Side-chain swaps in an antibody Fv modelled against a Catenulispora anti-sigma factor

The target was a putative anti-sigma regulatory factor and serine/threonine protein kinase from Catenulispora, possibly a single domain of the full protein. The site covered a face of strands, a neighbouring helix and the adjoining loops. All structures and outcomes here were computed predictions, and real binding may differ.

Target sequence: MTQSVEAAPRHSRIRTQRGPSAVLTVPARKDYVVIIRSAVAQLAACAGFTTREISDLRLAVNEACALLVTGQQSTGVIECRADVGAALNDAPGDVLRVTLAAPTGAFDTPDTDGLGWTMMTALVDAVAWAQDGVTARVDLKVRRGVRTG

Starting Fv: VH: DVQLQESGPSLVKPSQTLSLTCSVTGDSISLDSWSWIRKFPGNRLEYMGYVFYTGDTYYNPSLKSRISITRDTSKNQYYLDLNSVTTEDTATYYCANLTDGYWGQGTLVTVSA VL: DIVLTQSPATLSVTPGNSVSLSCRASQSIGSLLHWYQQKSHESPRLLIKFASLRESGIPSRFSGSGSGTDFTLSINSVETEDFGMYFCQQGLRLPYTFGGGTKLEIK

Predicted structure:
Amino acid sequence: MTQSVEAAPRHSRIRTQRGPSAVLTVPARKDYVVIIRSAVAQLAACAGFTTREISDLRLAVNEACALLVTGQQSTGVIECRADVGAALNDAPGDVLRVTLAAPTGAFDTPDTDGLGWTMMTALVDAVAWAQDGVTARVDLKVRRGVRTG
Amino acid sequence: DVQLQESGPSLVKPSQTLSLTCSVTGDSISLDSWSWIRKFPGNRLEYMGYVFYTGDTYYNPSLKSRISITRDTSKNQYYLDLNSVTTEDTATYYCANLTDGYWGQGTLVTVSA
Amino acid sequence: DIVLTQSPATLSVTPGNSVSLSCRASQSIGSLLHWYQQKSHESPRLLIKFASLRESGIPSRFSGSGSGTDFTLSINSVETEDFGMYFCQQGLRLPYTFGGGTKLEIK
């Protein structure tokens, strides 16, 4: 359940109980990446992210998924979780976090030297990678409405 | 500005549980991944684990039977519990958001009889 | 676990001169290597992410290079505020691991 909480006299509580969210799983193949891109872009649009932020996010999600597809044996899946949360009081705006996870095995290192990695890190506010031997994860973070230009 | 601040006891006796709080201001812990890291005497750093915004956790296998990381999103705080401490757990403990590179100031915890 | 070996352990330099600090990984980590500075009684400060991406607010005299197993942090024309400890961290595999540090001190 998505909820805005209003409090009198001033909204001093954290407003992060639940924002718009999506969870989906697709085959780890490039033909299915469009489903993830579309879902994340639509969530961002519904949450009021700008056209530029949505365009940059789509490209970053595309590159993140490409890393996970490239690192896979051909039978895996990608799980995508996307969540929007409000920042605390006086913070610039809402934050969209996208987590992409795949069971890519412990042995593959992502191609971090390629143009795709560079684009991904330039297009969103933060990127993180984590790998624990059986699962690889990419986290992307976009802050709403604070980037000008 | 995002700020992280560790709090808790500076002295803990062997076999007890070390309990620390990280208070976060300027950002919400209901998003992101929130970590604990410690620095031993001699400057060796050890990654202890995280709590993810979904509530899922990761713990360093070296600590897995002793460590618990929890959160309270209504207070914007997350917590470290380390059970059955010994003098080898004496360290400066940091909370951190490694995705954005924010660290607390650190708090020294001494384990001594 | 991935071991990060930093060298030298201590580096003495006269302000104005340039230095390079080394971090070597026990296995390839691509470009998932981050550099921190920590001065006495302060929290670590992220300088470089992903081997070569300077964080916002970090002076241009700091630069990072390398990929795979060998990484370098370079400081051109060291200033007096640059003295302190420097750590590398790998961001590929959990648990994340840190190098042992290089102390940069005034000569």

Heavy-chain (HC) and light-chain (LC) residues were numbered sequentially along each chain, rather than by an antibody scheme. In the starting model, the HC lay across strands bearing target Arg97, Arg137, Lys141 and Arg143. The LC covered target Trp117 in the helix, the strand around Trp129 and the loop from Thr109 to Asp113. Each trial was built on and compared with the reference, meaning the best design up to that point.

Trial 1 made the swap LC L92R in CDR-L3. Leu92 had packed against target Thr109, Pro110 and Trp129, with a backbone hydrogen bond to Gln131. The predicted strength of binding shrank sharply, and the variant could not be placed reliably on the target. A long, charged side chain may have been hard to accommodate here with the rest of the loop unchanged.

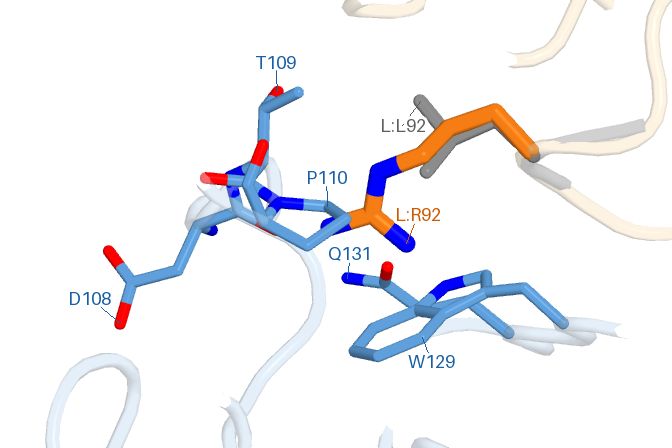
LC L92R overlaid on the reference pose near target Thr109, Pro110, Trp129 and Gln131, with the old side chain gray, the new one orange and target residues blue. Only one of the repeated predictions is pictured each time, with dashes for its possible hydrogen bonds; the text counts only contacts that most of the models share.

Trial 2 introduced LC G91S at a CDR-L3 position that only grazed target Trp129. The variant's modelled binding paralleled the reference, which was retained. Ser91 also just brushed Trp129, but LC Leu92 exchanged its backbone hydrogen bond to target Gln131 for one to Trp129, and LC Leu94 packed against Gln131. Serine allows fewer backbone conformations than glycine and may have adjusted the loop, trading contacts evenly.

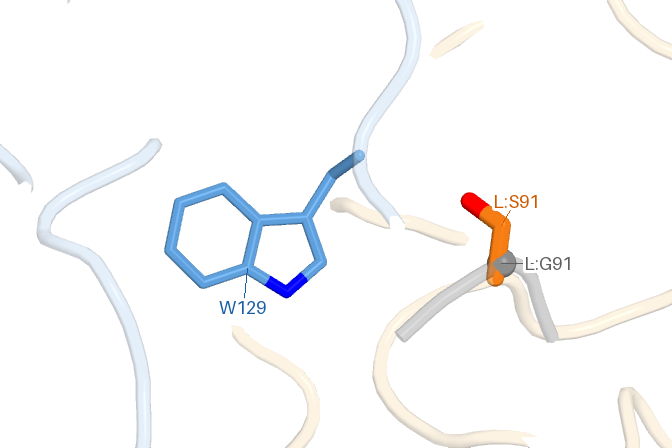
LC G91S beside target Trp129.

Trial 3 tested LC R93Q, also in CDR-L3, where arginine had rested against target Gln131. The result was a predicted gain in binding, and the variant became the reference. Gln93 made only faint contact with target Ala106 and Gln131, while HC Leu31 gained a distant backbone hydrogen bond to target Arg97. Shedding a charge with no salt-bridge partner may have helped, although the local contacts did not explain the gain.

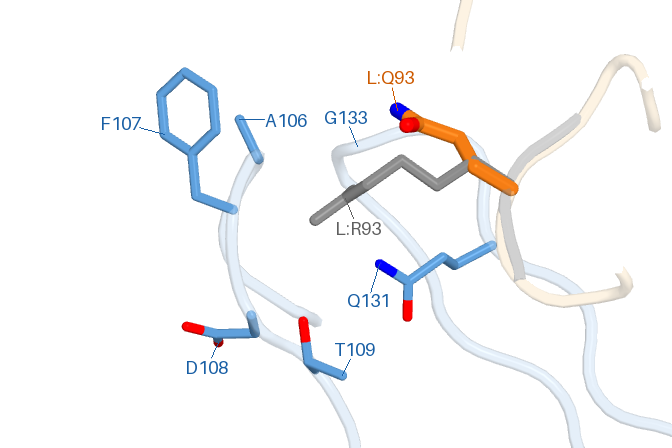
LC R93Q near target Ala106, Thr109 and Gln131.

Trial 4 applied LC L92R to this reference, in which Leu92 packed against target Thr109, Pro110 and Gln131 and kept its backbone bond to Gln131. Computationally, the variant bound far less favorably than the reference. No dependable bound structure emerged, suggesting that removing the neighbouring positive charge was not enough to accommodate Arg92.

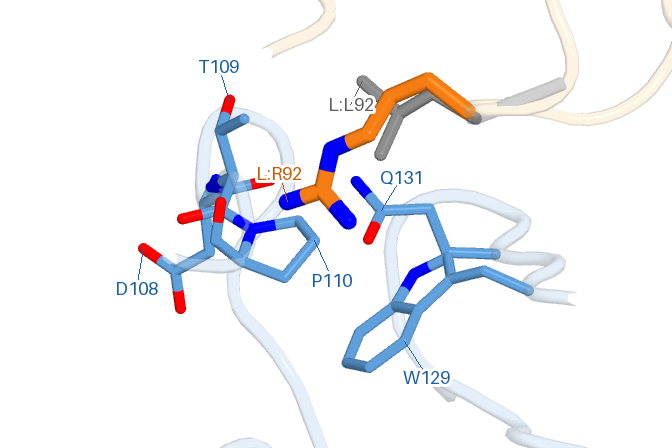
LC L92R superimposed on the reference pose near target Thr109, Pro110 and Gln131.

Trial 5 made HC D100Y in CDR-H3, replacing an aspartate that formed a salt bridge with target Lys141. Predicted affinity was greatly reduced, and the model settled on no trustworthy arrangement. The swap removed a charge pair and added a ring bearing a hydroxyl group, but without a structure the cause of the loss remained unclear.

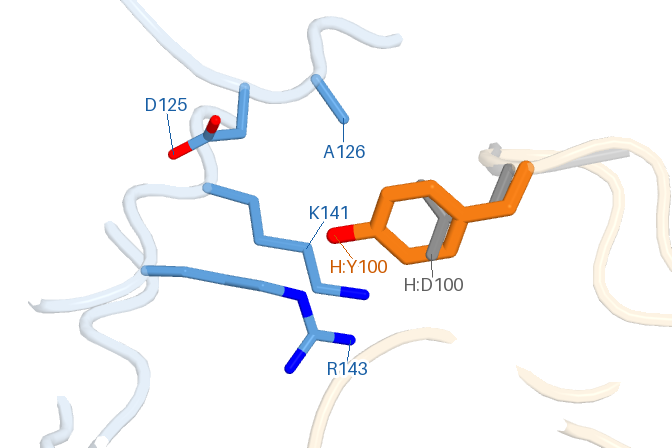
HC D100Y overlaid on the reference pose near target Asp125, Lys141 and Arg143.

Trial 6 introduced HC F52H in CDR-H2, where phenylalanine lay against target Arg97, Thr99, Arg137 and Asp139. The predicted strength of binding persisted at about the same level, and the swap was not kept. His52 retained this packing except at Arg97 and hydrogen-bonded to Asp139. HC Ser28 gained contact with target Leu88, while HC Tyr53 lost its hydrogen bond to target Asp83. Either flat ring appeared to suit this polar strand surface.

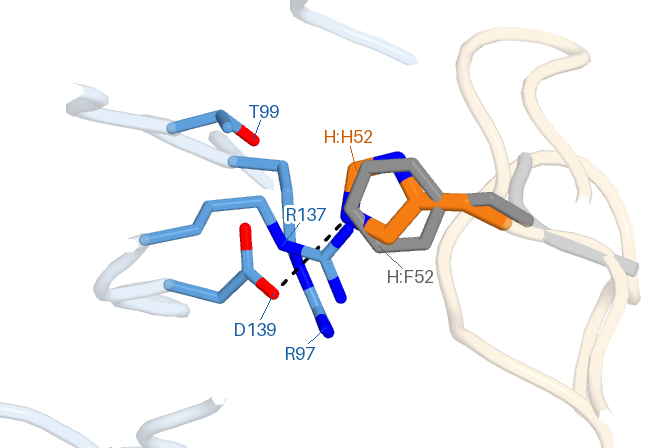
HC F52H among target Arg97, Thr99, Arg137 and Asp139.

Trial 7 combined HC D100Y with LC S28K and LC G30Q in CDR-L1. Asp100 had paired with target Lys141, Ser28 had skimmed target Thr109, and Gly30 had skimmed Thr109 and Thr112. The variant's computed binding fell well below the reference, with no reliable placement. This resembled D100Y alone, so the effects of the LC swaps could not be determined.

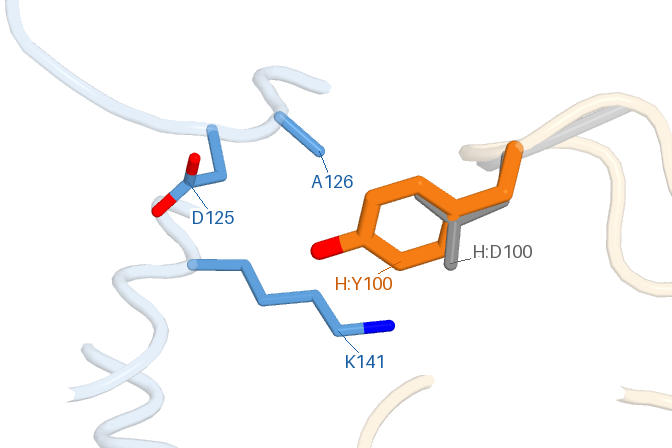
HC D100Y superimposed on the reference pose near target Asp125, Ala126 and Lys141.

Trial 8 combined HC D32E, LC L32F and LC Q93H. HC Asp32, in CDR-H1, had formed salt bridges with target Arg97 and Lys141. LC Leu32, in CDR-L1, had packed against target Thr112, Trp117 and Trp129, and LC Gln93 had brushed Ala106 and Gln131. The result was a large predicted loss in binding. Glu32 nevertheless kept both salt bridges, Phe32 added target Pro110 to its contacts, and His93 packed against Gln131. HC Ser28 reached target Leu88 and LC Leu92 reached Trp129, while LC Phe50 lost contact with target Val127. The larger side chains may have crowded the interface, but the contacts did not account for so large a loss or implicate any one swap.

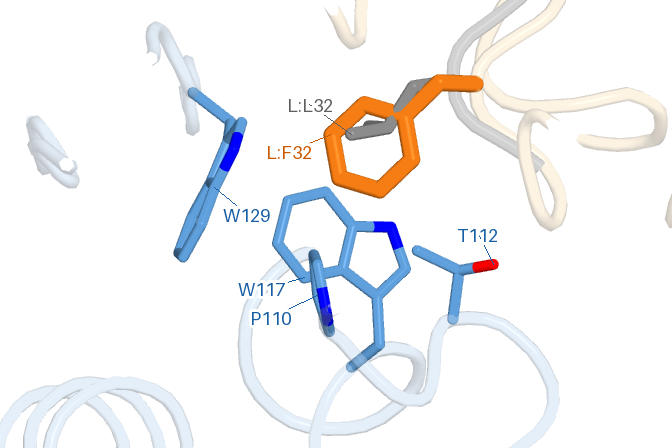
LC L32F among target Pro110, Thr112, Trp117 and Trp129.

Trial 9 tested LC L53Q in CDR-L2, where leucine had no persistent contact with the target. Computationally, the variant bound more favorably than the reference and replaced it. Gln53 hydrogen-bonded to target Thr121 in the helix. The Fv also shifted, bringing HC Ser28 against target Leu88 and LC Leu32 against Pro110. The amide probably helped by offering the threonine hydroxyl a partner that leucine could not.

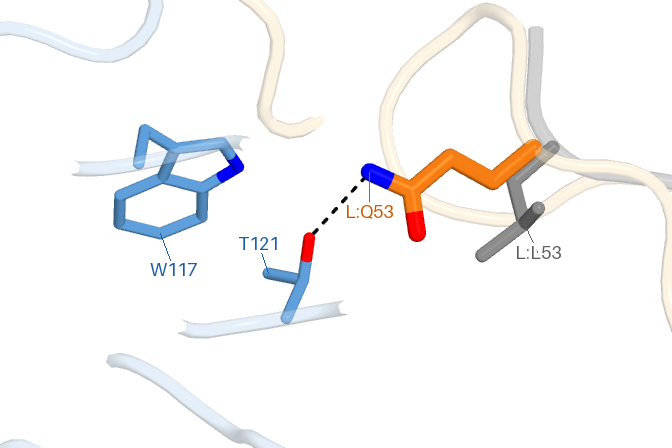
LC L53Q beside target Trp117 and Thr121.

Trial 10 combined HC S28G, LC E55A and LC L92R. Ser28, in CDR-H1, had touched target Leu88, whereas Glu55, in CDR-L2, had no lasting contact. Leu92 still lay against target Thr109, Pro110 and Gln131. Expected affinity was severely reduced, and the bound arrangement was uncertain. L92R had behaved this way alone and was a plausible cause, although the swaps were not separated.

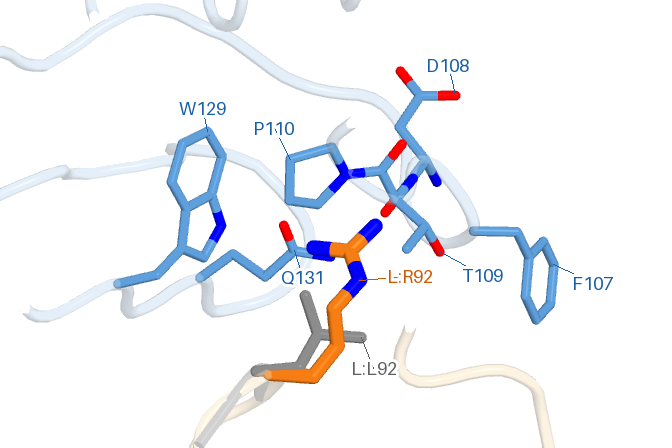
LC L92R overlaid on the reference pose near target Thr109, Pro110, Trp129 and Gln131.

Trial 11 made LC L92R alone in the reference carrying Gln53 and Gln93, replacing the same leucine packing. The modelled strength of binding dropped steeply, again without a credible complex. This swap was therefore sufficient for a loss like that in trial 10.

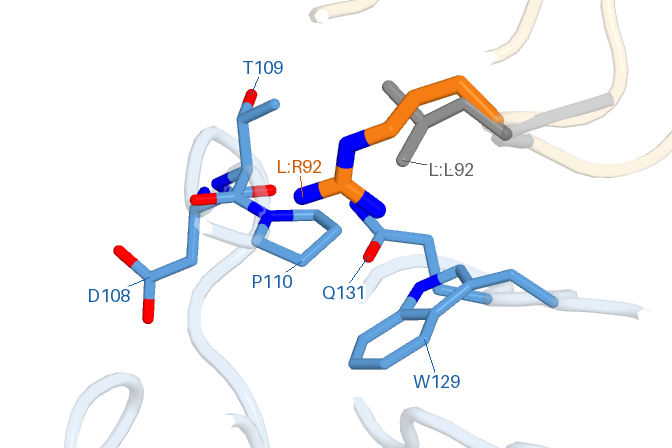
LC L92R superimposed on the reference pose beside target Thr109, Pro110 and Gln131.

Trial 12 combined LC E55A, G91S and L92R. Glu55 had no stable target contact, Gly91 grazed target Trp129, and Leu92 packed against Thr109, Pro110 and Gln131. The variant's predicted binding matched the reference, which stayed in place. Ala55 remained out of contact and Ser91 still brushed Trp129. In a shifted complex, Arg92 packed against Pro110, made a backbone hydrogen bond to Trp129 and hydrogen-bonded to Gln131. LC Leu94 gained packing against target Gln131 and Asp132, while HC Asp27 lost a salt bridge to target Lys141 and LC Leu32 left Pro110. The backbone bond to Trp129 had also appeared with G91S alone, suggesting that Ser91 set the loop in a shape that accepted arginine.

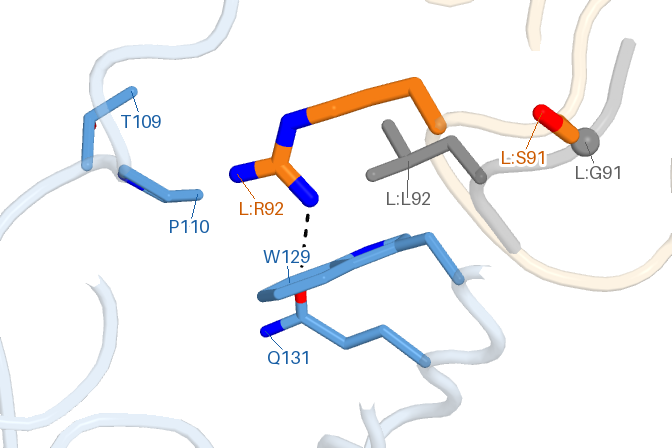
LC G91S and L92R near target Thr109, Pro110, Trp129 and Gln131.

Trial 13 combined HC D100F with LC G91S and L92R. Asp100 had packed against target Lys141 and formed a salt bridge with it, while Gly91 and Leu92 had the contacts just described. The result was a predicted gain in binding, and all three swaps entered the reference. Ser91 and Arg92 engaged the target as in trial 12, and Phe100 made no consistent contact. The Fv shifted, so that HC Asp56 formed a salt bridge with target Arg137, HC Tyr58 packed against target Asp132, and HC Leu98 met target Ala128. The HC Asp27 bridge to Lys141 and the LC Leu32 contact with Pro110 were again lost.

The Asp100 salt bridge was thus dispensable in this setting, and the gain may have come from reseating the HC. No variant isolated D100F, and the contacts did not explain why phenylalanine was accepted here when tyrosine had not been in earlier designs.

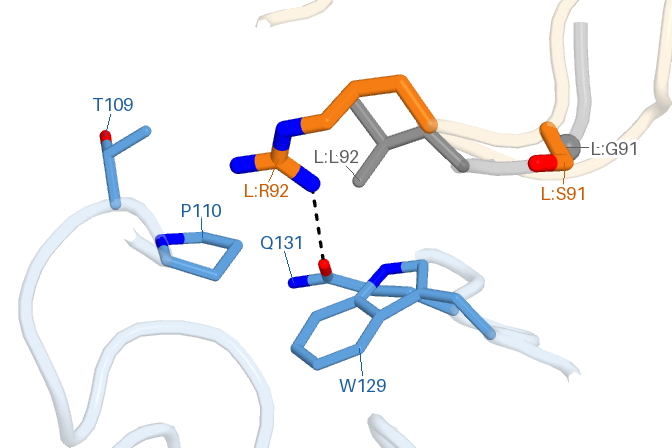
LC G91S and L92R beside target Thr109, Pro110, Trp129 and Gln131.

Trial 14 introduced LC S31F in CDR-L1. Ser31 had made a backbone hydrogen bond to target Thr112 and a hydrogen bond to Asp113. Computationally, the variant bound much less favorably than the reference. Phe31 packed against target Thr109, Pro110 and Thr112 but made neither hydrogen bond. As the Fv moved, HC Asp32 lost its salt bridge to target Lys141, HC Leu98 left Ala128, and LC Leu32 left Thr112. The ring probably displaced the binder while removing a polar anchor.

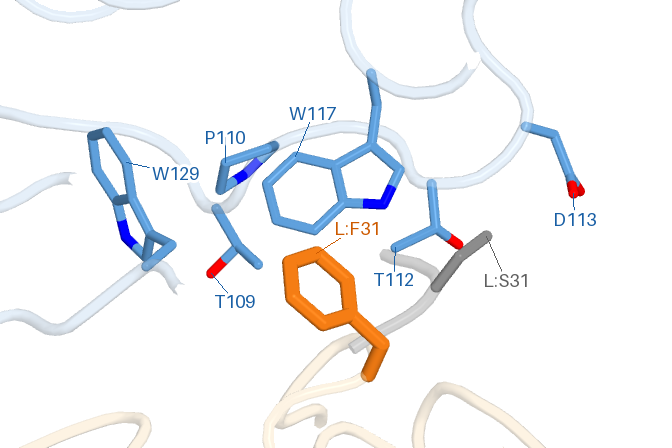
LC S31F near target Thr109, Pro110, Thr112 and Asp113.

The best design overall came from trial 13 and carried HC D100F with LC L53Q, G91S, L92R and R93Q. It was predicted to bind far better than the starting Fv, with a confidently modelled interface.

Final Fv: VH: DVQLQESGPSLVKPSQTLSLTCSVTGDSISLDSWSWIRKFPGNRLEYMGYVFYTGDTYYNPSLKSRISITRDTSKNQYYLDLNSVTTEDTATYYCANLTFGYWGQGTLVTVSA VL: DIVLTQSPATLSVTPGNSVSLSCRASQSIGSLLHWYQQKSHESPRLLIKFASQRESGIPSRFSGSGSGTDFTLSINSVETEDFGMYFCQQSRQLPYTFGGGTKLEIK

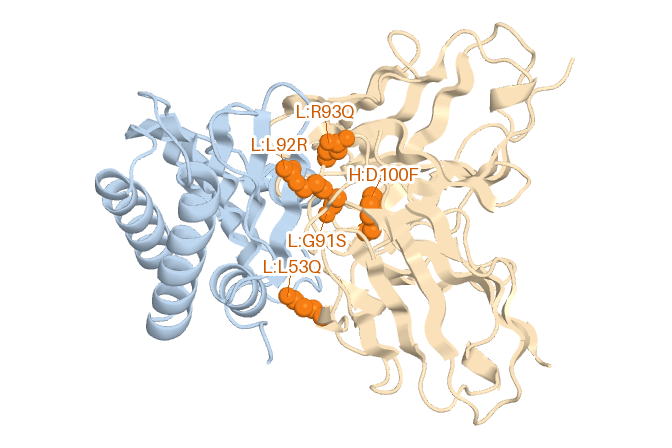
The whole final complex, with the target pale blue, the binder pale orange and side chains that differ from the start as orange spheres.

The predictions favored an HC that met the target's basic strand face with acidic side chains: Asp27 at target Arg143, Asp32 at Arg97 and Lys141, and Asp56 at Arg137. Flat rings at HC positions 52 and 53 covered the surface around target Thr99, with histidine tolerated at 52, and HC Leu31 packed against target Val95. On the LC, Leu32 and Phe50 supplied hydrophobic packing against target Trp117, while Leu94 and Tyr96 held the stretch from Trp129 to Asp132. These roles were mostly inferred from contacts rather than tested singly.

The trials favored a small polar residue at LC position 31 for target Thr112 and Asp113, a hydrogen-bonding amide at LC 53 for target Thr121, and glutamine over arginine at LC 93. LC position 92 took leucine, or arginine when Ser91 accompanied it. The predictions argued against LC Arg92 beside Gly91, phenylalanine at LC 31, tyrosine at HC 100 in the designs tested, and the combination of HC Glu32 with LC Phe32 and His93.